Q: The target is coenzyme PQQ synthesis protein D (PqqD) from Eubacteriales: MSDKVNFLDYIFEISSDLSWTCTTSGEVIVEMENKGITNRIAQKFFKKPAVSHIHIQDMGSFIFRCIDGKRSVFEIGALLKDEYGDAAEPLYERLSLYMKQLQNTGFIKQIGIKSE

The starting nanobody, numbered sequentially like the target, is: ELQLVESGGGLVQAGGSLTVSCAASGFTFSSYIMGWSRQAPGKERELVAAITSDGGTRYADTVKGRFTISRDNAKNTLYLQMNSLKPEDTAMYYCAKLDIGDFFSKDYWGQGTQVTVSG

Computed backbone of the complex, before any changes:
């Protein structure tokens, strides 16, 4: 089906089971539970964190915040271009790769296709 | 040169178990999020599992409770233990080096190892 649908028309939402926060400066931090460490004593002794933190860089955080289950990838790209200008180029190649990366880790899910 | 080499695929009966592994070289393995994805014929590639450098994990809903991702940073090796296998788990399984914190980075993928589950 991918050959018949333009990726830029896809609509994504952030996975409902993803744990994440946004700082006051807009930085997105994704949290991933270490399910092998459920005992507080074992966590303390082995110095492995119960939760891993993934800090999303500036443009990635902006993109993440634009994902609302309504905007297509194309529309997100327009917002990214408005915010970052030429620093986002090549805009849709990079954005498509990044959205695919987020999908590949299960952070976002495709829920629709923008149609007219 | 960055290399991801998957192995351990094969034919297994439904309900059975299989472990696939990935030998990584050409980068600092312990610094990156690693993952497994799969692609069945005629289907899009889908996430199976991901694991952070310090052991945080995330699984696709379709495999939760059946699959376990793990890594050995000393051996530069990624693992996927697959239990209670179903015919719908039949796919090419790919090891991935993931860098989702940086918009300008890209993922790298191995050549894959075939897992075939017969009913």
């Amino acid at each position: 089906m991918s050959d018949k649908v333009n990726f830029l028309d896809y609509i994504f939402e952030i996975s409902s089971d993803l744990s994440w926060t946004c700082t006051t400066s807009g930085e997105v931090i994704v949290e991933m539970e270490n399910k092998g460490i459920t005992n507080r004593i074992a966590q303390k002794f082995f110095k492995k964190p119960a939760v891993s933190h993934i800090h999303i860089q500036d443009m990635g955080s902006f993109i993440f915040r634009c994902i609302d289950g309504k905007r297509s990838v194309f529309e997100i790209g327009a917002l990214l271009k408005d915010e970052y200008g030429d620093a986002a180029e090549p805009l849709y190649e990079r954005l498509s790769l990044y959205m695919k990366q987020l999908q590949n880790t299960g952070f976002i899910k495709q829920i629709g296709i923008k149609s007219e | 040169e960055l290399q991801l080499v998957e192995s351990g695929g094969g034919l297994v009966q439904a309900g059975g178990s299989l472990t696939v592994s990935c030998a990584a070289s050409g980068f600092t393995f312990s610094s990156y999020i690693m993952g497994w994805s799969r692609q069945a014929p005629g289907k899009e590639r889908e996430l199976v599992a991901a694991i952070t450098s310090d052991g945080g994990t995330r699984y696709a809903d379709t495999v939760k409770g059946r699959f376990t991702i793990s890594r050995d940073n000393a051996k530069n090796t990624l693992y996927l233990q697959m239990n209670s296998l179903k015919p719908e788990d039949t796919a090419m399984y790919y090891c991935a080096k993931l860098d989702i914190g940086d918009f300008f980075s890209k993922d790298y993928w191995g050549q894959g190892t075939q897992v075939t589950v017969s009913g």

A: All structures and outcomes here are computed predictions, untested by experiment.

Q: Take T52->R, in the binder's CDR2. Does predicted binding drop?

A: Yes, sharply. T52 sits against target M32, S52 and I54 and hydrogen-bonds to that serine. With arginine, the binder has no reliable placement, probably because such a long, charged side chain cannot fit against these strands. T52 stays for now.

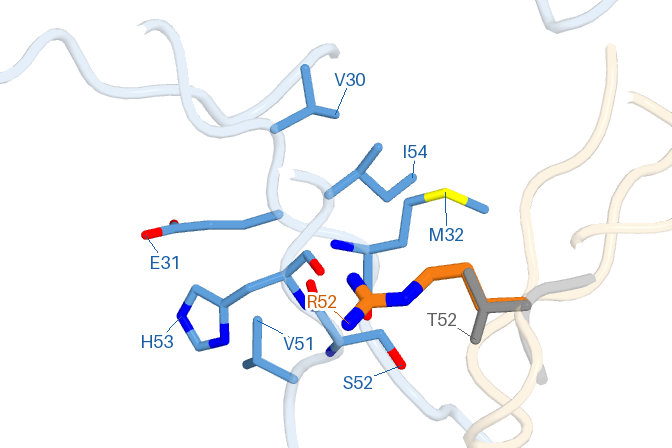
T52->R overlaid on the earlier pose, with the old side chain gray, the new one orange, and target residues, including M32, S52 and I54, blue. These views use one predicted model apiece and draw its polar contacts as dashes; the text follows the consensus of the predictions, so the two can differ.

Q: Is the T52->A design expected to bind worse than the start?

A: No, better. Alanine gives up the hydrogen bond and only grazes target M32, S52 and I54, while binder I100 gains contact with target L102. A smaller residue may let the binder settle more snugly. A52 is carried forward.

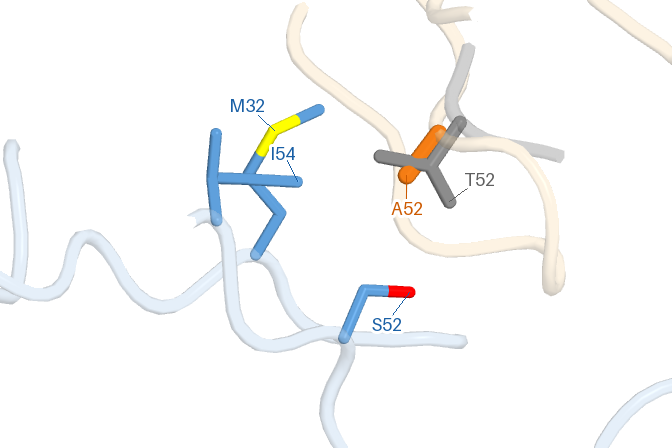
T52->A beside target M32, S52 and I54.

Q: True or false: with F104->Q in CDR3, predicted binding roughly matches the best design so far.

A: True. The phenylalanine rests on target M59 and R94, whereas glutamine just brushes R94. Elsewhere, binder A50, L98 and K106 gain contacts with target T105, N104 and Q101, respectively, while binder D99 and D107 lose contacts with Q101. These shifts may cancel out. F104 stays.

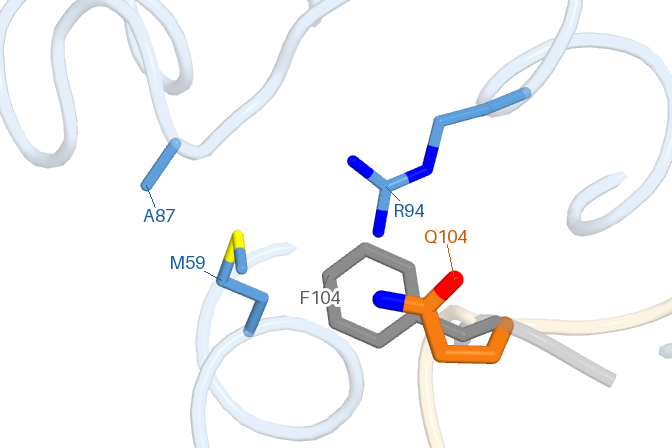
F104->Q with target M59, A87 and R94.

Q: Judge K106->L, also in CDR3. Does modelled binding fall?

A: No, it holds steady. Lysine hardly reaches target Q101. Leucine makes a hydrophobic contact with target L97, and binder S105 gains a backbone hydrogen bond to Q101. These additions bring no clear benefit, so K106 remains.

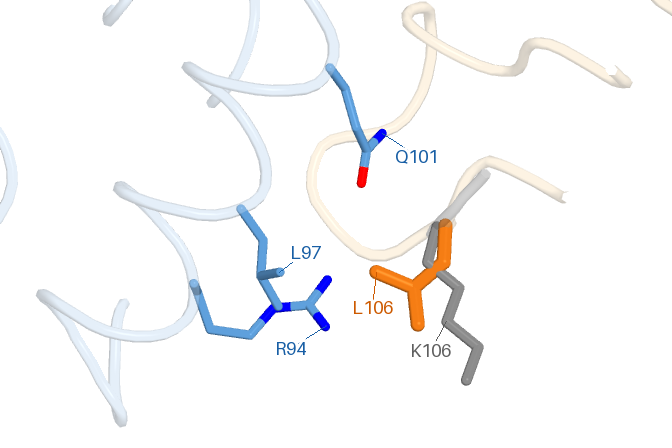
K106->L near target R94, L97 and Q101.

Q: Is D54->Y, in CDR2, predicted to weaken binding?

A: Yes, greatly. D54 lies against target P49 and S52, hydrogen-bonds to S52 and makes a backbone hydrogen bond with target N34. Tyrosine leaves the binding geometry uncertain, which suggests its ring is too bulky here. The replacement is dropped.

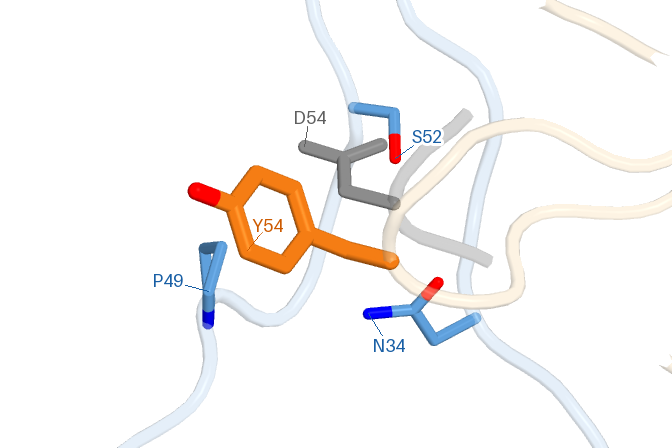
D54->Y with target N34, P49 and S52.

Q: Claim: D54->S and the best design so far have similar predicted binding. True or false?

A: True. Serine keeps the contact with target P49 and the hydrogen bond to target S52, though the bond to N34 goes. Taken with tyrosine, this suggests that a small polar side chain matters more than negative charge. D54 is retained.

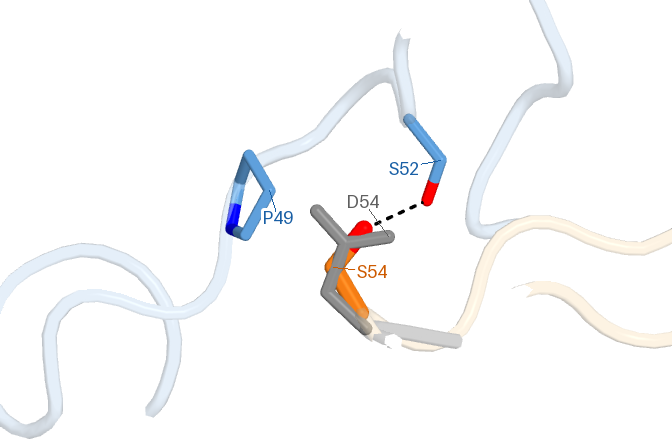
D54->S beside target P49 and S52.

Q: Consider R58->L in CDR2. Does computed binding drop?

A: Yes, steeply. R58 forms a salt bridge with target D17, lies along target L18 and F107, and hydrogen-bonds to the backbone of target G106. Leucine is hydrophobic and can supply neither polar interaction, which may be why no dependable complex emerges. R58 stays.

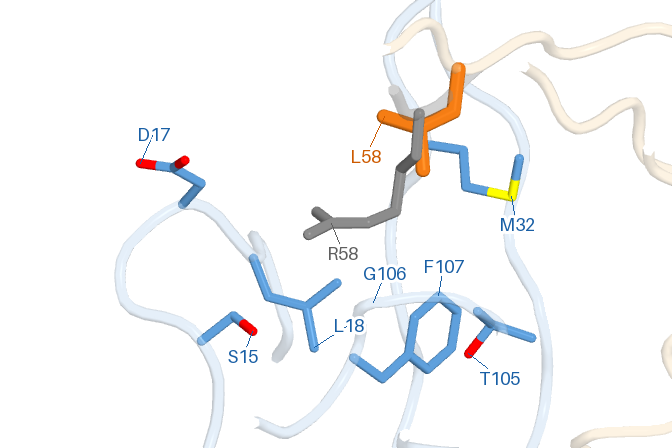
R58->L among target D17, L18, G106 and F107.

Q: Should we expect the G56->N design, altered in CDR2, to bind worse?

A: Yes, the prediction is far worse. G56 makes a backbone hydrogen bond to target S52, and with asparagine the binder cannot be placed with any certainty. Having no side chain probably lets glycine approach the strand closely or adopt a turn that the loop needs. It is kept.

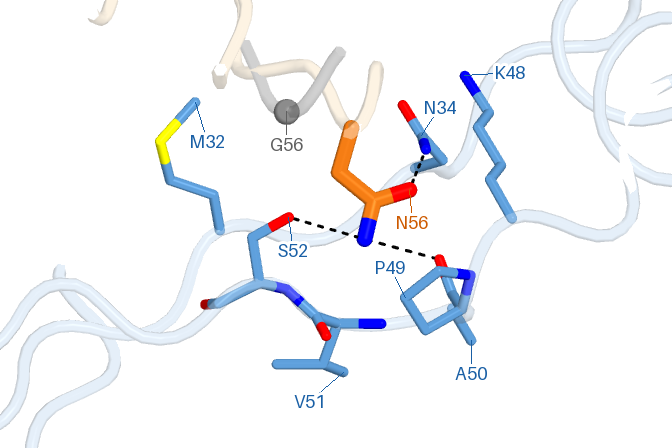
G56->N near target M32, N34, P49 and S52.

Q: True or false: I33->A in CDR1 leaves predicted binding about equal.

A: False; it is predicted to be much weaker. Binder I33 leans on target I54, while alanine has no consistent contact with the target. A methyl group seems too short to cover this hydrophobic patch, and the replacement is discarded.

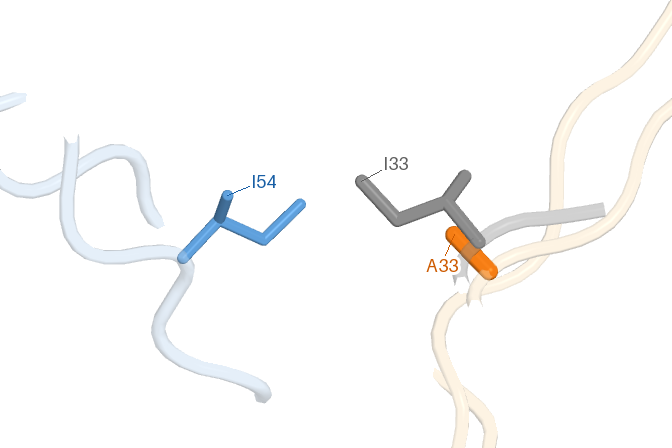
I33->A opposite target I54.

Q: Judge I100->Q in CDR3. Does modelled binding decline?

A: Yes, by a wide margin. I100 nestles among target I56, Q101, L102, T105 and F107, with a backbone hydrogen bond to target Y98. The glutamine design has no convincing bound arrangement. Burying a polar amide in this largely hydrophobic pocket is probably costly, so I100 stays.

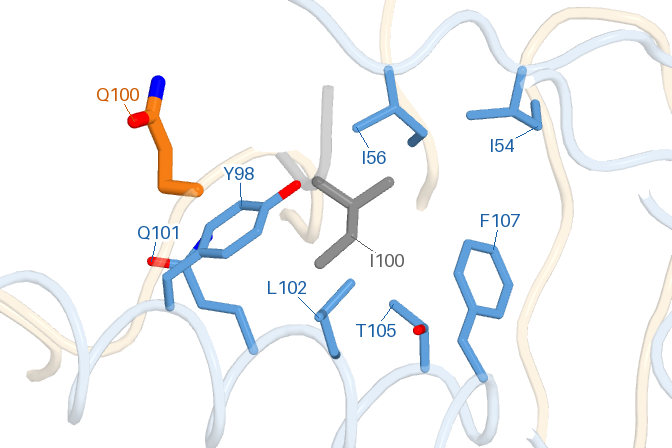
I100->Q overlaid on the earlier pose, with target I56, Y98, L102, T105 and F107.

Q: Is the design with F103->Y in CDR3 predicted to bind worse?

A: No, better. The phenylalanine sits among target M59, I63, L80, R94, L95 and Y98. Tyrosine keeps these contacts except L80 and hydrogen-bonds to the L95 backbone, while binder S105 gains a backbone hydrogen bond to target Q101. The likely advantage is a ring that still fills the pocket, carrying a hydroxyl that finds a partner. Y103 joins A52.

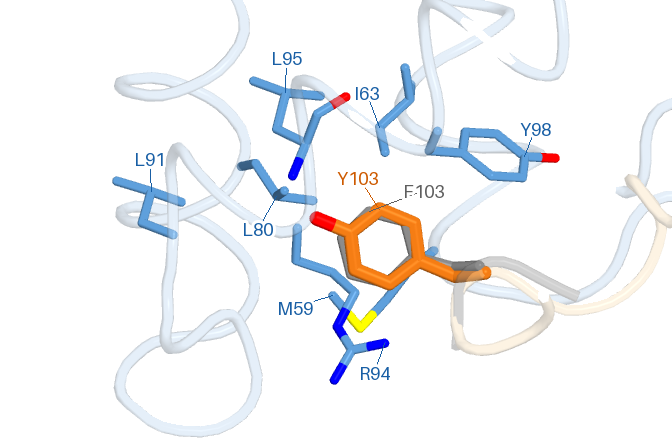
F103->Y among target M59, I63, L80, R94, L95 and Y98.

Q: Claim: I33->L in CDR1 and the best design so far are expected to bind about equally. True or false?

A: False; leucine is predicted to bind better. The side chain's contact moves from target I54 to target M32. Unlike alanine, leucine preserves hydrophobic bulk, and its different branching may suit this surface better. L33 is carried forward with A52 and Y103.

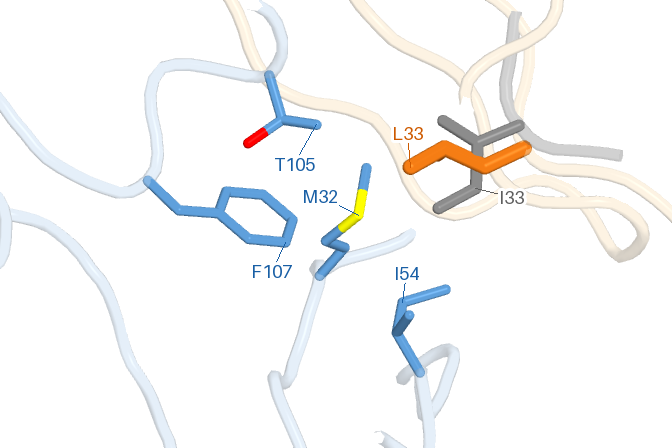
I33->L with target M32, I54, T105 and F107.

Q: Take G56->L, back in CDR2. Does predicted binding drop?

A: Yes, heavily. Glycine makes its backbone hydrogen bond to target S52, but with leucine the binder's position becomes unreliable. Polar and hydrophobic replacements both fare badly, pointing to limited room or a need for glycine's backbone freedom. G56 remains.

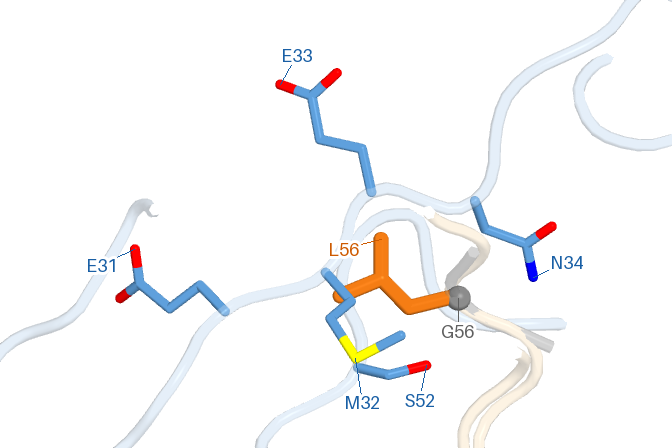
G56->L overlaid on the earlier pose, near target M32, E33, N34 and S52.

Q: Is I51->L, also in CDR2, expected to make binding worse?

A: No, it comes out about the same. Either side chain only skims target M32, so its branching probably matters little. Binder I100 picks up contact with target I54 without a clear benefit, and I51 stays.

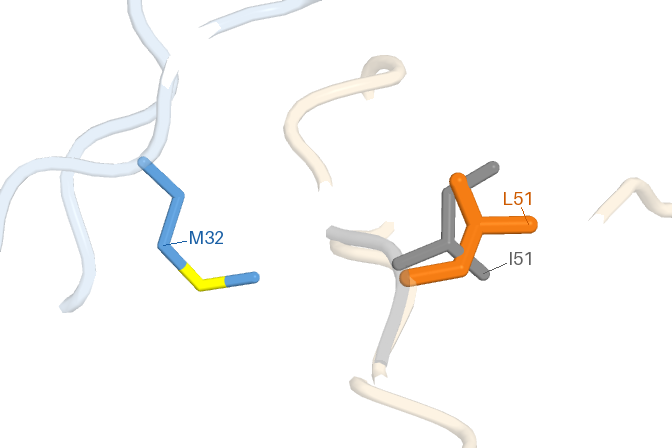
I51->L beside target M32.

Q: True or false: G101->N in CDR3 roughly matches the best design so far in computed binding.

A: True. The main-chain hydrogen bond with target Q57 persists, and asparagine adds a bond to the backbone of target H55. There appears to be room for a side chain, though the new bond may only repay the cost of shedding water. G101 is kept.

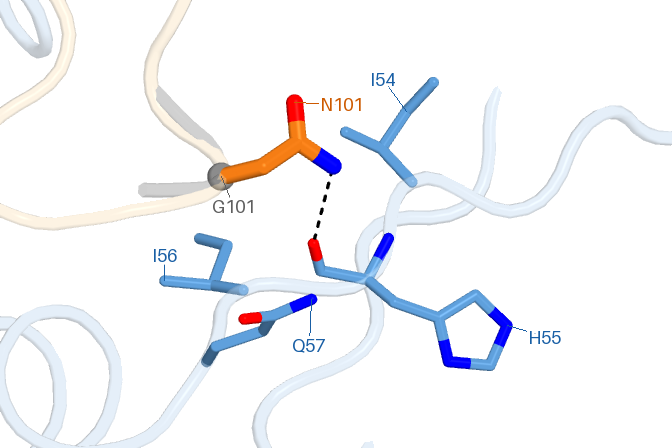
G101->N along target I54, H55, I56 and Q57.

Q: Judge T57->A in CDR2. Does predicted binding fall?

A: No, it holds level. Both residues pair backbone to backbone with target E33, which probably explains why threonine's side chain is dispensable. Binder L33 gains contact with target T105, and binder R58 with target M32, to little effect. T57 remains.

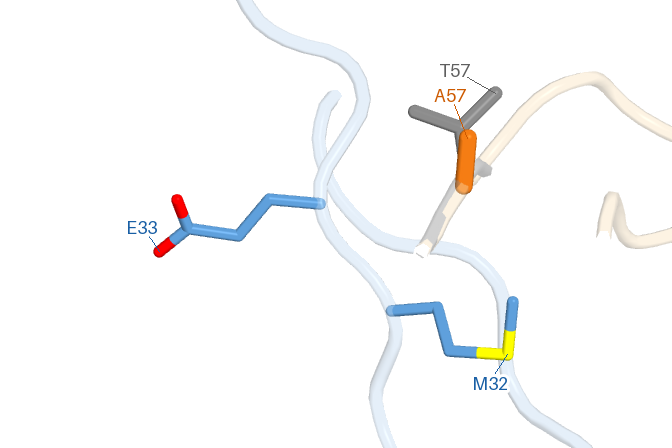
T57->A beside target M32 and E33.

Q: Which design is best overall?

A: The one combining T52->A, F103->Y and I33->L. It is predicted to bind far better than the start, with a confidently modelled interface. Its sequence is: ELQLVESGGGLVQAGGSLTVSCAASGFTFSSYLMGWSRQAPGKERELVAAIASDGGTRYADTVKGRFTISRDNAKNTLYLQMNSLKPEDTAMYYCAKLDIGDYFSKDYWGQGTQVTVSG

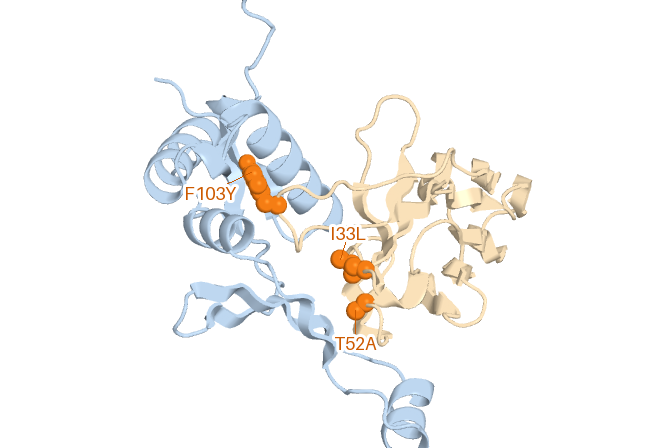
The whole final complex, with the target pale blue, the binder pale orange and side chains that differ from the start as orange spheres.

Q: What does this target want from a binder?

A: The predictions favor hydrophobic anchors supported by well-placed polar groups. In CDR3, binder I100 fills the pocket around target I56, L102 and F107, and binder Y103 sets its ring among helical residues while hydrogen-bonding to the backbone of target L95. Binder position 33 needs hydrophobic bulk, with leucine against target M32 the best of those tried. Binder R58 supplies both packing and a charge partner for target D17.

Where CDR2 meets the target's strands, the predictions favor small binder residues: alanine at 52, aspartate or serine at 54, and glycine at 56. Binder positions 57 and 101 contribute backbone hydrogen bonds and, like 51, 104 and 106, tolerate the replacements tried without improving. The changes to avoid in the binder are bulky side chains at 52 or 54, loss of glycine at 56, shrinking 33, trading R58 for a purely hydrophobic residue, and a polar amide at 100.